Side-chain substitutions in a minibinder against a Eubacterium ventriosum protein

We start with an 88-residue helical minibinder, modelled against a heavy metal-binding domain-containing protein from Eubacterium ventriosum. Every structure and every change in binding here comes from a computational model, and none is measured.

Here is the target: MIKTTTDSVEGRPIKEYLGIVSGTDIYLVGGVFGGGLSNQENLYNNATKKAMSLLEAKAAKKGANAIVGISVNVTSPGNANNIIVVITGTAVRIKDLDDTEEDALPEL

And here is the starting design: HNEKEEKEEILELILIKLAKVLQQFIDHIQKKGGGEDQRILQRIINLLKKAQEADDEEIEKLIIKTIKLLIKFGKEVDPDFFENIFFN

Predicted complex (target, then binder):
């Protein structure tokens, strides 16, 4: 599945808009039970990975082959060990990979 | 009929709003300091996380539970701030 922050994939026009998808993950350090030492990089990686995985799963369920307009919002409310990740996007179907003839049309 | 697709989009927008409200409220509380609030915040977070993974039958129920608990908590801790971020 192609993922982009832009509104489109160059050379592959959007064929169908399938709707909004999102994924959120939240960690509060005071709520972490019996875990090892946390650092901010591991929290960012885990939260972002989970949020993106939720986003992709929702898009795949809709029959998407791409997600466009991806926006990632990452915050550390209160202190650096608290992480909130919200990822949003638009699930779409883009043109399949037989784009050679479309690339040629403007030169005709 | 498109009623199912419209409901799914509305529920997705509500999930996004709840995450943003929770972000702002957690930042507000931690700046003011409040130790007991951690347990209730974790319960709200867990409900929201469950709603992210819920199927069509459970997602609305979990969203409603999340909203009810968030409103109750926000009104108890700082009602003026909470109303500003939640209803505006």
């Amino acid at each position: 599945m192609i993922k982009t922050t832009t509104d489109s994939v160059e050379g592959r026009p959007i064929k169908e808009y399938l709707g909004i998808v999102s994924g959120t993950d939240i960690y509060l350090v005071g709520g972490v039970f019996g875990g090892g030492l946390s650092n901010q990089e591991n929290l960012y990686n885990n939260a972002t990975k989970k949020a993106m995985s939720l986003l992709e799963a929702k898009a795949a369920k809709k029959g998407a082959n791409a997600i466009v307009g991806i926006s990632v919002n990452v915050t550390s409310p209160g202190n650096a060990n608290n992480i909130i990740v919200v990822i949003t996007g638009t699930a779409v179907r883009i043109k399949d990979l037989d784009d050679t003839e479309e690339d040629a049309l403007p030169e005709l | 009929h498109n009623e199912k697709e419209e409901k799914e989009e509305i529920l997705e927008l509500i999930l996004i709003k709840l995450a943003k409200v929770l972000q702002q409220f957690i930042d507000h509380i931690q700046k003011k300091g409040g130790g007991e609030d951690q347990r209730i915040l974790q319960r709200i977070i867990n409900l929201l996380k469950k709603a992210q993974e819920a199927d069509d039958e459970e997602i609305e129920k979990l969203i409603i539970k999340t909203i009810k608990l968030l409103i109750k908590f926000g009104k108890e801790v700082d009602p003026d701030f909470f109303e500003n971020i939640f209803f505006n």

The binder's first helix lies across the target's strands. Near one end, its Glu8 and Glu12 form salt bridges with Lys62 and Lys58 on a target helix. At the other, its Asp27 and Gln30 reach the target loop running from Pro77 to Asn82. The second helix sits alongside, meeting the target from Thr24 to Leu28 and at Lys50, Leu54 and Lys58. Each candidate makes substitutions in the best binder so far, which we call the parent sequence.

Candidate 1 changes Asp27 to Glu and Glu53 to His. Asp27 rests on target Pro77 and hydrogen-bonds to the Gly78 backbone, while Glu53 pairs with target Lys50 and touches Leu54. The predicted binding outlook is negative. Both new residues keep the packing but give up the polar bond, and binder Gln30 lets go of target Asn82. Glutamate may be too long for this loop, and histidine lacks the negative charge that suits a lysine.

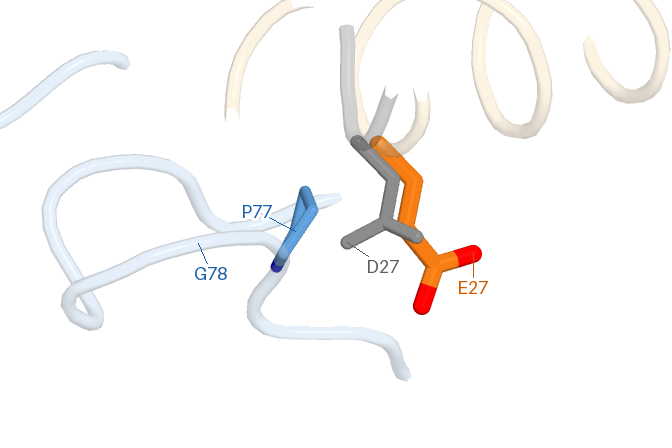
Asp27 to Glu beside target Pro77 and Gly78, with the old side chain gray, the new one orange and target residues blue, as in all close-ups. The close-ups each come from a single predicted structure, whose polar contacts are dashed; a bond that most other predictions lack is treated as absent in the text.

Candidate 2 changes Gln23 to Ala and Asp27 to Lys. Gln23 lies against target Thr75 and Ile84, and Asp27 holds the Pro77 loop. By the model's reckoning, this is a weaker binder than the parent sequence. Alanine reaches only Ile84, lysine finds no lasting partner, and binder Ile26 leaves target Pro77. A loosened hold on that loop is the likely cost.

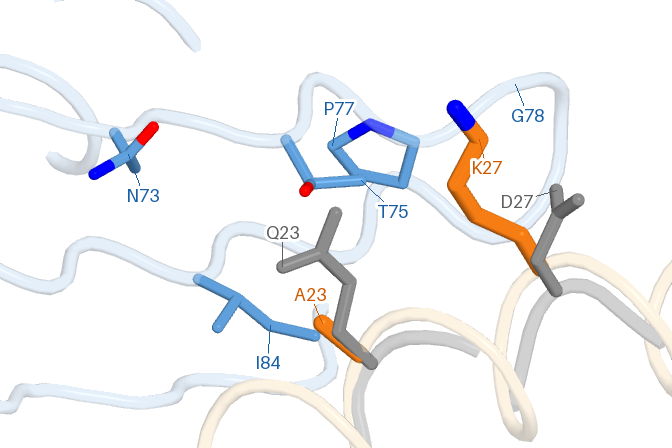
Gln23 to Ala and Asp27 to Lys, with target Thr75, Pro77, Gly78 and Ile84.

Candidate 3 changes Glu9 to Phe and Leu41 to Phe. The old residues only graze target Ile20 and Leu28, respectively. Built from the starting design, it is predicted to be much the weaker binder. The model cannot place it reliably, so we have no contacts to read. Either ring may be too bulky for its site.

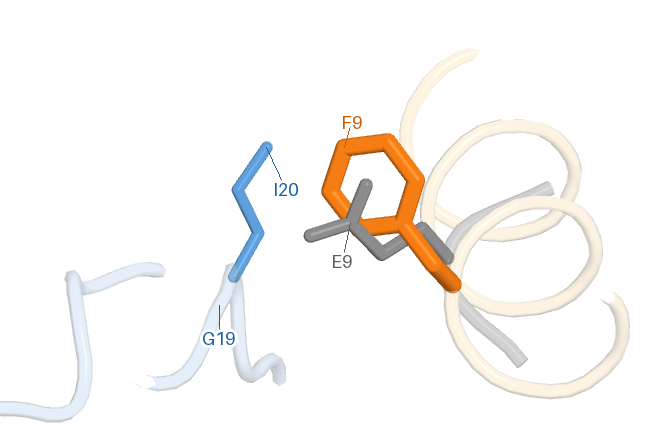
Glu9 to Phe, near target Gly19 and Ile20.

Candidate 4 changes Glu9 to Asn and Val21 to Ile. Glu9 brushes target Ile20, and Val21 has no regular contact with the target. Predicted binding is enhanced, and this becomes the parent sequence. Asn9 lies against target Ile20 and hydrogen-bonds to its backbone, while Ile21 stays out of the interface. Binder Gln52 also gains a bond to the target Thr24 backbone. A short amide suits exposed strand backbone, so Asn9 is the likelier contributor, though it is not tested alone.

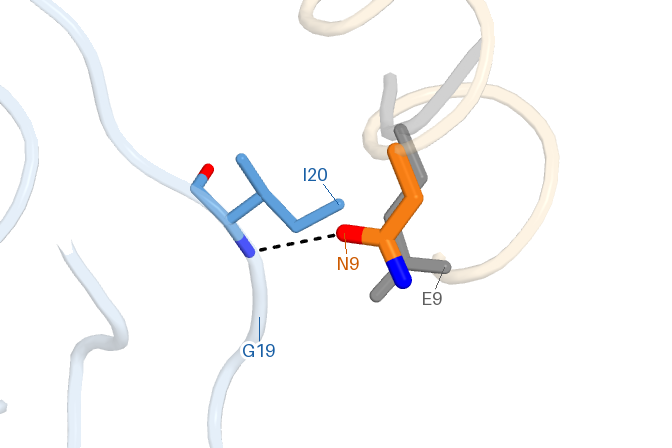
Glu9 to Asn, near target Gly19 and Ile20.

Candidate 5 changes Lys49 to Gln and Gln52 to Ser. Lys49 forms a salt bridge with target Asp25 and bonds to the target Ile26 backbone. Gln52 bonds to the target's Thr24 backbone and Lys58, and touches Leu54. In the prediction, it falls far below the parent sequence. No dependable complex emerges. Removing a charge and shortening an amide's reach together probably unfastens the second helix.

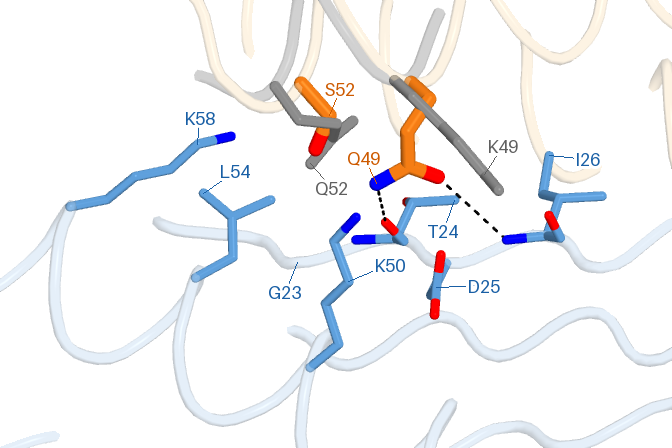
Gln52 to Ser and Lys49 to Gln, with target Thr24, Asp25, Ile26, Leu54 and Lys58.

Candidate 6 changes Glu12 to Asp, Ala19 to Met and Leu48 to Ile. Glu12 lies along target Ile20 to Ser22, bonds to Ser22's side chain and backbone, and pairs with Lys58. Ala19 skims target Thr24 and Val86, and Leu48 skims target Ile26. The computed verdict is a severely impaired binder. Its position on the target is uncertain. Aspartate keeps the charge but may be too short to serve both Ser22 and Lys58, although the other substitutions could also matter.

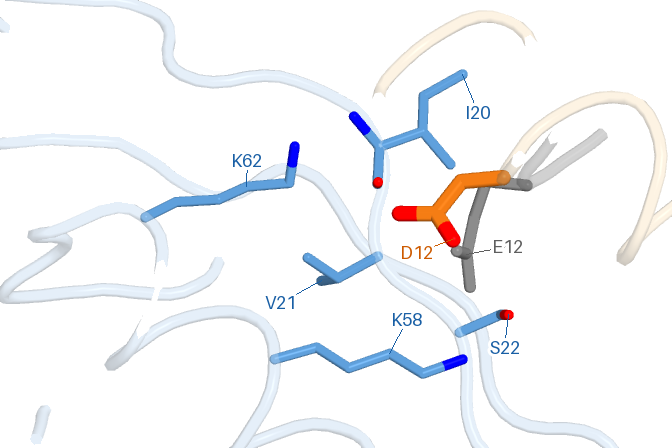
Glu12 to Asp, with target Ile20, Ser22, Lys58 and Lys62.

Candidate 7 changes Glu5 to Gln, Ile29 to Val and Ile45 to Val. Of these, only Ile45 consistently meets the target, at Ile26 and Leu28. The predicted outlook is positive, and we carry all three forward. Gln5 bonds to the backbone of target Tyr17 and Leu18 and rests on Leu18. Val45 keeps both hydrophobic partners, and Val29 makes no contact. Extending the interface along the strand plausibly outweighs some contacts lost by binder Gln30 and Leu41.

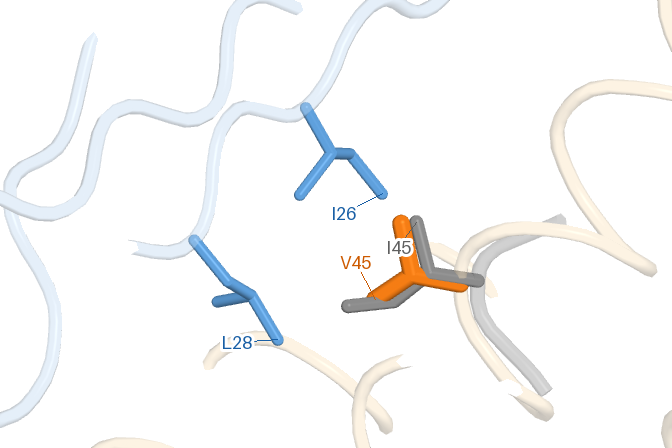
Ile45 to Val, beside target Ile26 and Leu28.

Candidate 8 changes Gln38 to Asn and Gln52 to Leu. Gln38 just reaches target Leu28 to Gly30, while Gln52 bonds to the target's Thr24 backbone and Lys58. The model reckons this a far weaker binder than the parent sequence. Asn38 remains marginal. Leu52 still touches Thr24 and reaches Lys58 through its own backbone, but its side chain cannot hydrogen-bond. That loss, with a looser first helix around target Pro77 and Gly78, probably outweighs a new salt bridge from binder Asp55 to target Lys61.

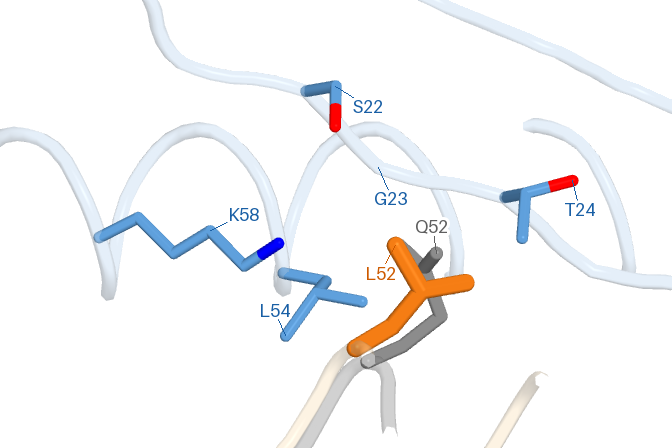
Gln52 to Leu, with target Thr24, Leu54 and Lys58.

Candidate 9 changes Gln5 to Phe and Leu13 to Phe. Gln5 bonds to the target backbone at Tyr17 and Leu18, and Leu13 touches target Ile20. Set beside the parent sequence, it is predicted to be neither clearly stronger nor weaker, so the parent stays. Phe5 lies on target Leu18 and Gly19, while Phe13 loses touch with the target. Ring packing may make up for the missing hydrogen bonds.

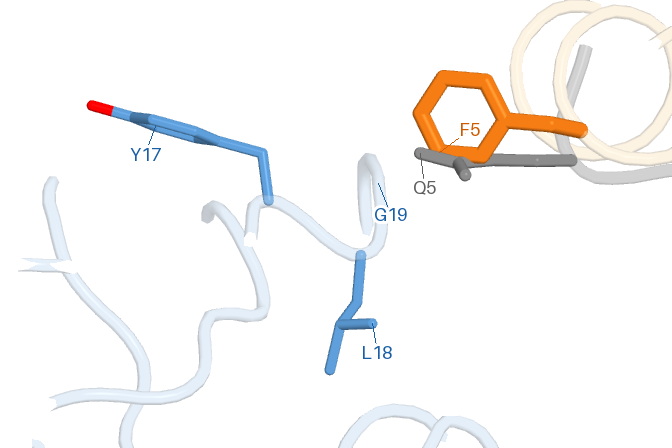
Gln5 to Phe, with target Tyr17, Leu18 and Gly19.

Candidate 10 changes Glu12 to Val and Gln30 to Asn. Glu12 links target Ser22 and Lys58, and Gln30 bonds to target Asn82 and the Asn79 backbone. Predicted binding is greatly diminished. The model settles on no clear arrangement. Valine offers neither the charge nor the hydrogen bonds of glutamate, a likely cause, though the shorter Asn30 may share the blame.

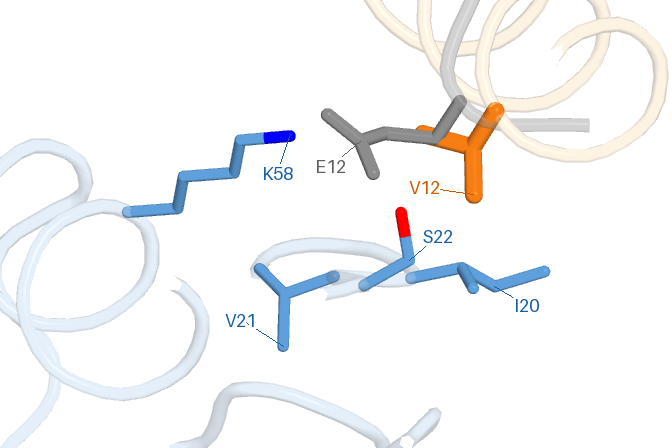
Glu12 to Val, with target Ile20, Val21, Ser22 and Lys58.

Candidate 11 changes Ala19 to Glu, Gln23 to Asp and Glu53 to Asp. Ala19 sits near target Thr24 and Val86, Gln23 lies on target Thr75, Pro77 and Ile84, and Glu53 pairs with target Lys50. It underperforms the parent sequence badly in the model. We get no trustworthy structure. Two new carboxylates would face uncharged, partly hydrophobic surface, where shedding their water is probably costly.

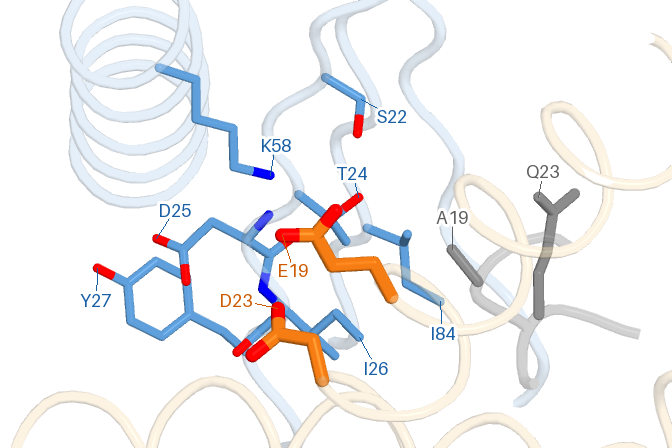
Gln23 to Asp and Ala19 to Glu, laid onto the earlier design's pose, with target Thr24, Ile26 and Ile84.

Candidate 12 changes Asn9 to Tyr and Ala19 to Leu. Asn9 bonds to the target Ile20 backbone, and Ala19 lightly meets target Thr24 and Val86. The predicted verdict is a much poorer binder. Leu19 gains packing on target Thr24 and Ile26, but Tyr9 touches Ile20 without the hydrogen bond, and binder Gln5 loses its hold on the strand. The added bulk, at either position, may lever this end of the helix away.

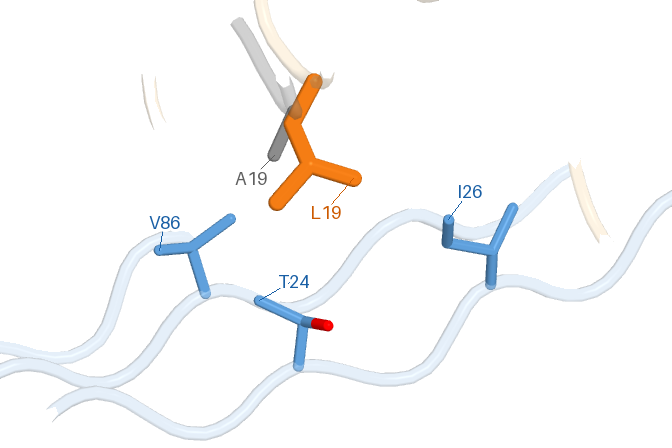
Ala19 to Leu, with target Thr24, Ile26 and Val86.

Candidate 13 changes Lys31 to Ser and Lys49 to Tyr. Lys31 grazes target Gly78, and Lys49 engages target Asp25 and the target Ile26 backbone. The computed outlook is negative. Ser31 makes no contact. Tyr49 lies against both of the lysine's partners and hydrogen-bonds to them, but cannot form a salt bridge. The missing charge may matter, and binder Glu53 also parts from target Lys50.

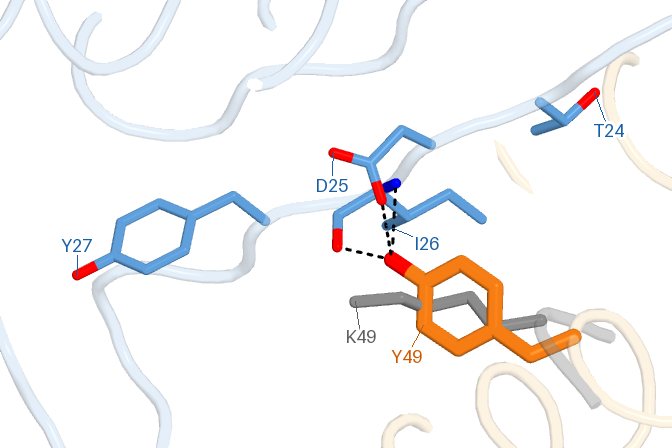
Lys49 to Tyr, with target Thr24, Asp25, Ile26 and Tyr27.

Candidate 14 changes Gln30 to Thr and Leu48 to Phe. Gln30 bonds to target Asn79 and Asn82, while Leu48 scarcely reaches target Ile26. By the model's reckoning, this is a stronger binder, and it becomes the parent sequence. Thr30 keeps a bond to Asn82 and nestles against target Gly78 and Asn79. Phe48 covers target Thr24 and Ile26. Closer packing at one or both sites probably explains the gain, which comes even though binder Glu53 loses its salt bridge with target Lys50.

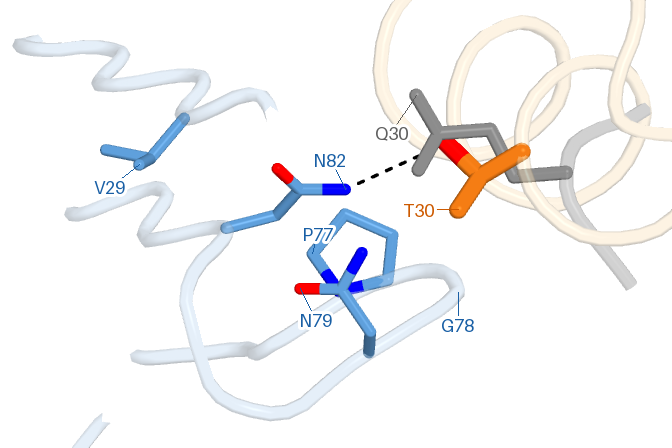
Gln30 to Thr, with target Pro77, Gly78, Asn79 and Asn82.

Candidate 15 changes Ile16 to Tyr and Lys49 to Tyr. Ile16 sits on target Ser22 and Thr88, and Lys49 pairs with target Asp25. Built on the new parent sequence, it is predicted to be by far the weaker binder. Tyr49 again trades the salt bridge for a hydrogen bond. Tyr16 leaves Ser22 and lies on target Val86 and Thr88, and binder Glu12, Gln23 and Ile26 each lose some packing. The larger ring may displace the first helix.

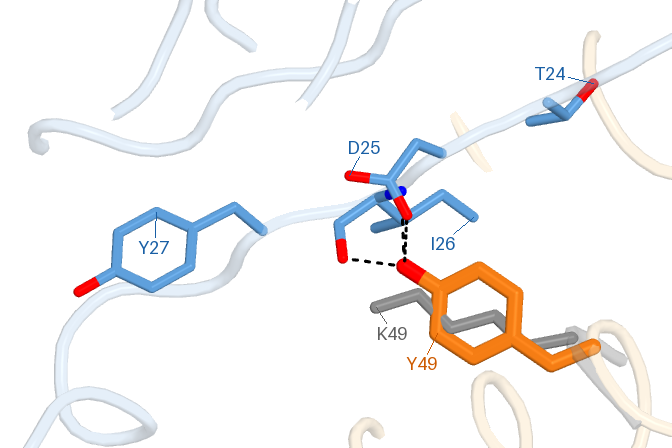
Lys49 to Tyr, beside target Thr24, Asp25, Ile26 and Tyr27.

Candidate 16 changes Glu12 to Phe and Gln23 to Leu. Glu12 ties target Ser22 to Lys58, and Gln23 spans target Thr75, Pro77 and Ile84. Modelled binding is sharply diminished. The binder finds no convincing placement. That is true of every candidate replacing Glu12, which suggests its length and charge both matter, although each carries other substitutions too.

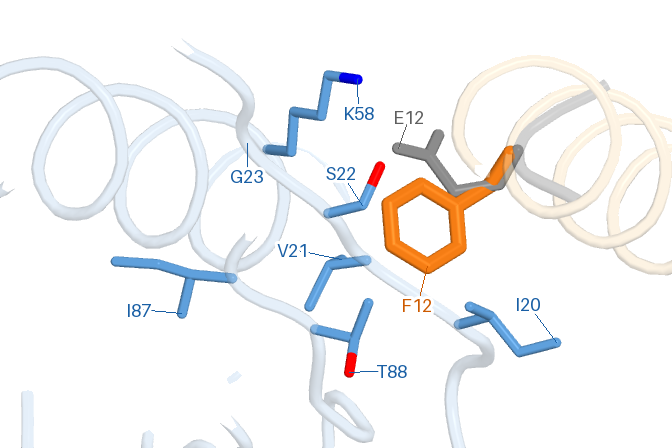
Glu12 to Phe, laid onto the earlier design's pose, with target Ile20, Ser22, Lys58 and Thr88.

Candidate 17 changes Ile16 to Thr and Ile26 to Ala. Ile16 rests on target Ser22 and Thr88, and the binder's Ile26 fits among target Leu28, Pro77, Asn82 and Ile84. In the prediction, it falls short of the parent sequence. Thr16 now only skims its partners, and Ala26 keeps just Asn82, adding a hydrogen bond from its own backbone. The smaller side chains probably leave too little hydrophobic surface buried.

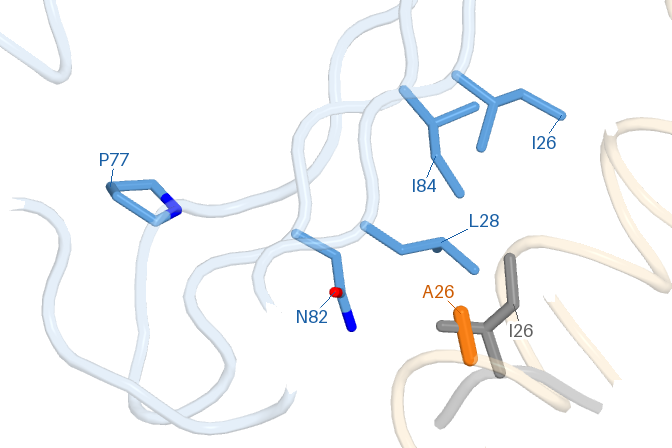
Binder Ile26 to Ala, with target Ile26, Leu28, Pro77, Asn82 and Ile84.

Our best design overall is candidate 14, predicted to bind far better than the start, with a confidently modelled interface. It carries Glu5 to Gln, Glu9 to Asn, Val21 to Ile, Ile29 to Val, Gln30 to Thr, Ile45 to Val and Leu48 to Phe.

Its sequence is: HNEKQEKENILELILIKLAKILQQFIDHVTKKGGGEDQRILQRIVNLFKKAQEADDEEIEKLIIKTIKLLIKFGKEVDPDFFENIFFN

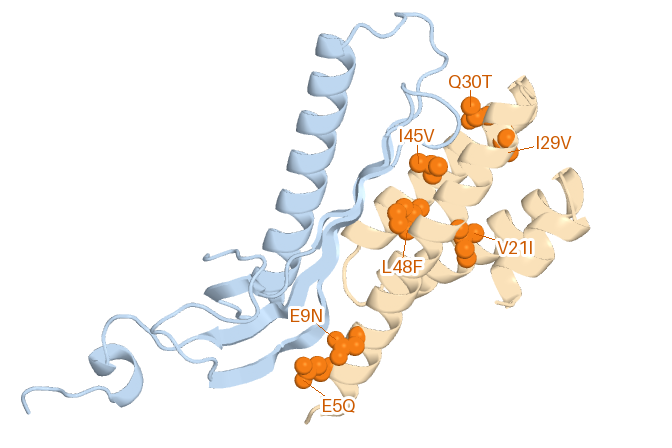
The whole final complex, with the target pale blue, the binder pale orange and side chains that differ from the start as orange spheres.

So what does this target want? Because substitutions come in groups, the lessons for single positions are inferences. The predictions favor polar anchors along the target's strand from Tyr17 to Ile26. On the binder, that means Glu12 for target Ser22 and Lys58, Lys49 for target Asp25, and the amides Asn9 and Gln52 for exposed backbone. Gln5 extends that row, though phenylalanine appears tolerated there.

Beside those anchors, the predictions favor fitted packing: binder Ile16 on target Ser22 and Thr88, Phe48 on target Thr24 and Ile26, and Gln23 and Ile26 around target Pro77 and Ile84. The target loop at Pro77 to Asn82 appears to suit short polar side chains, namely binder Asp27 and Thr30.

They argue against replacing binder Glu12, removing the charge at 49 or the amide at 52, placing rings at 9 or 16, enlarging Ala19, adding acids at 19 and 23, and shrinking the isoleucines at 16 and 26.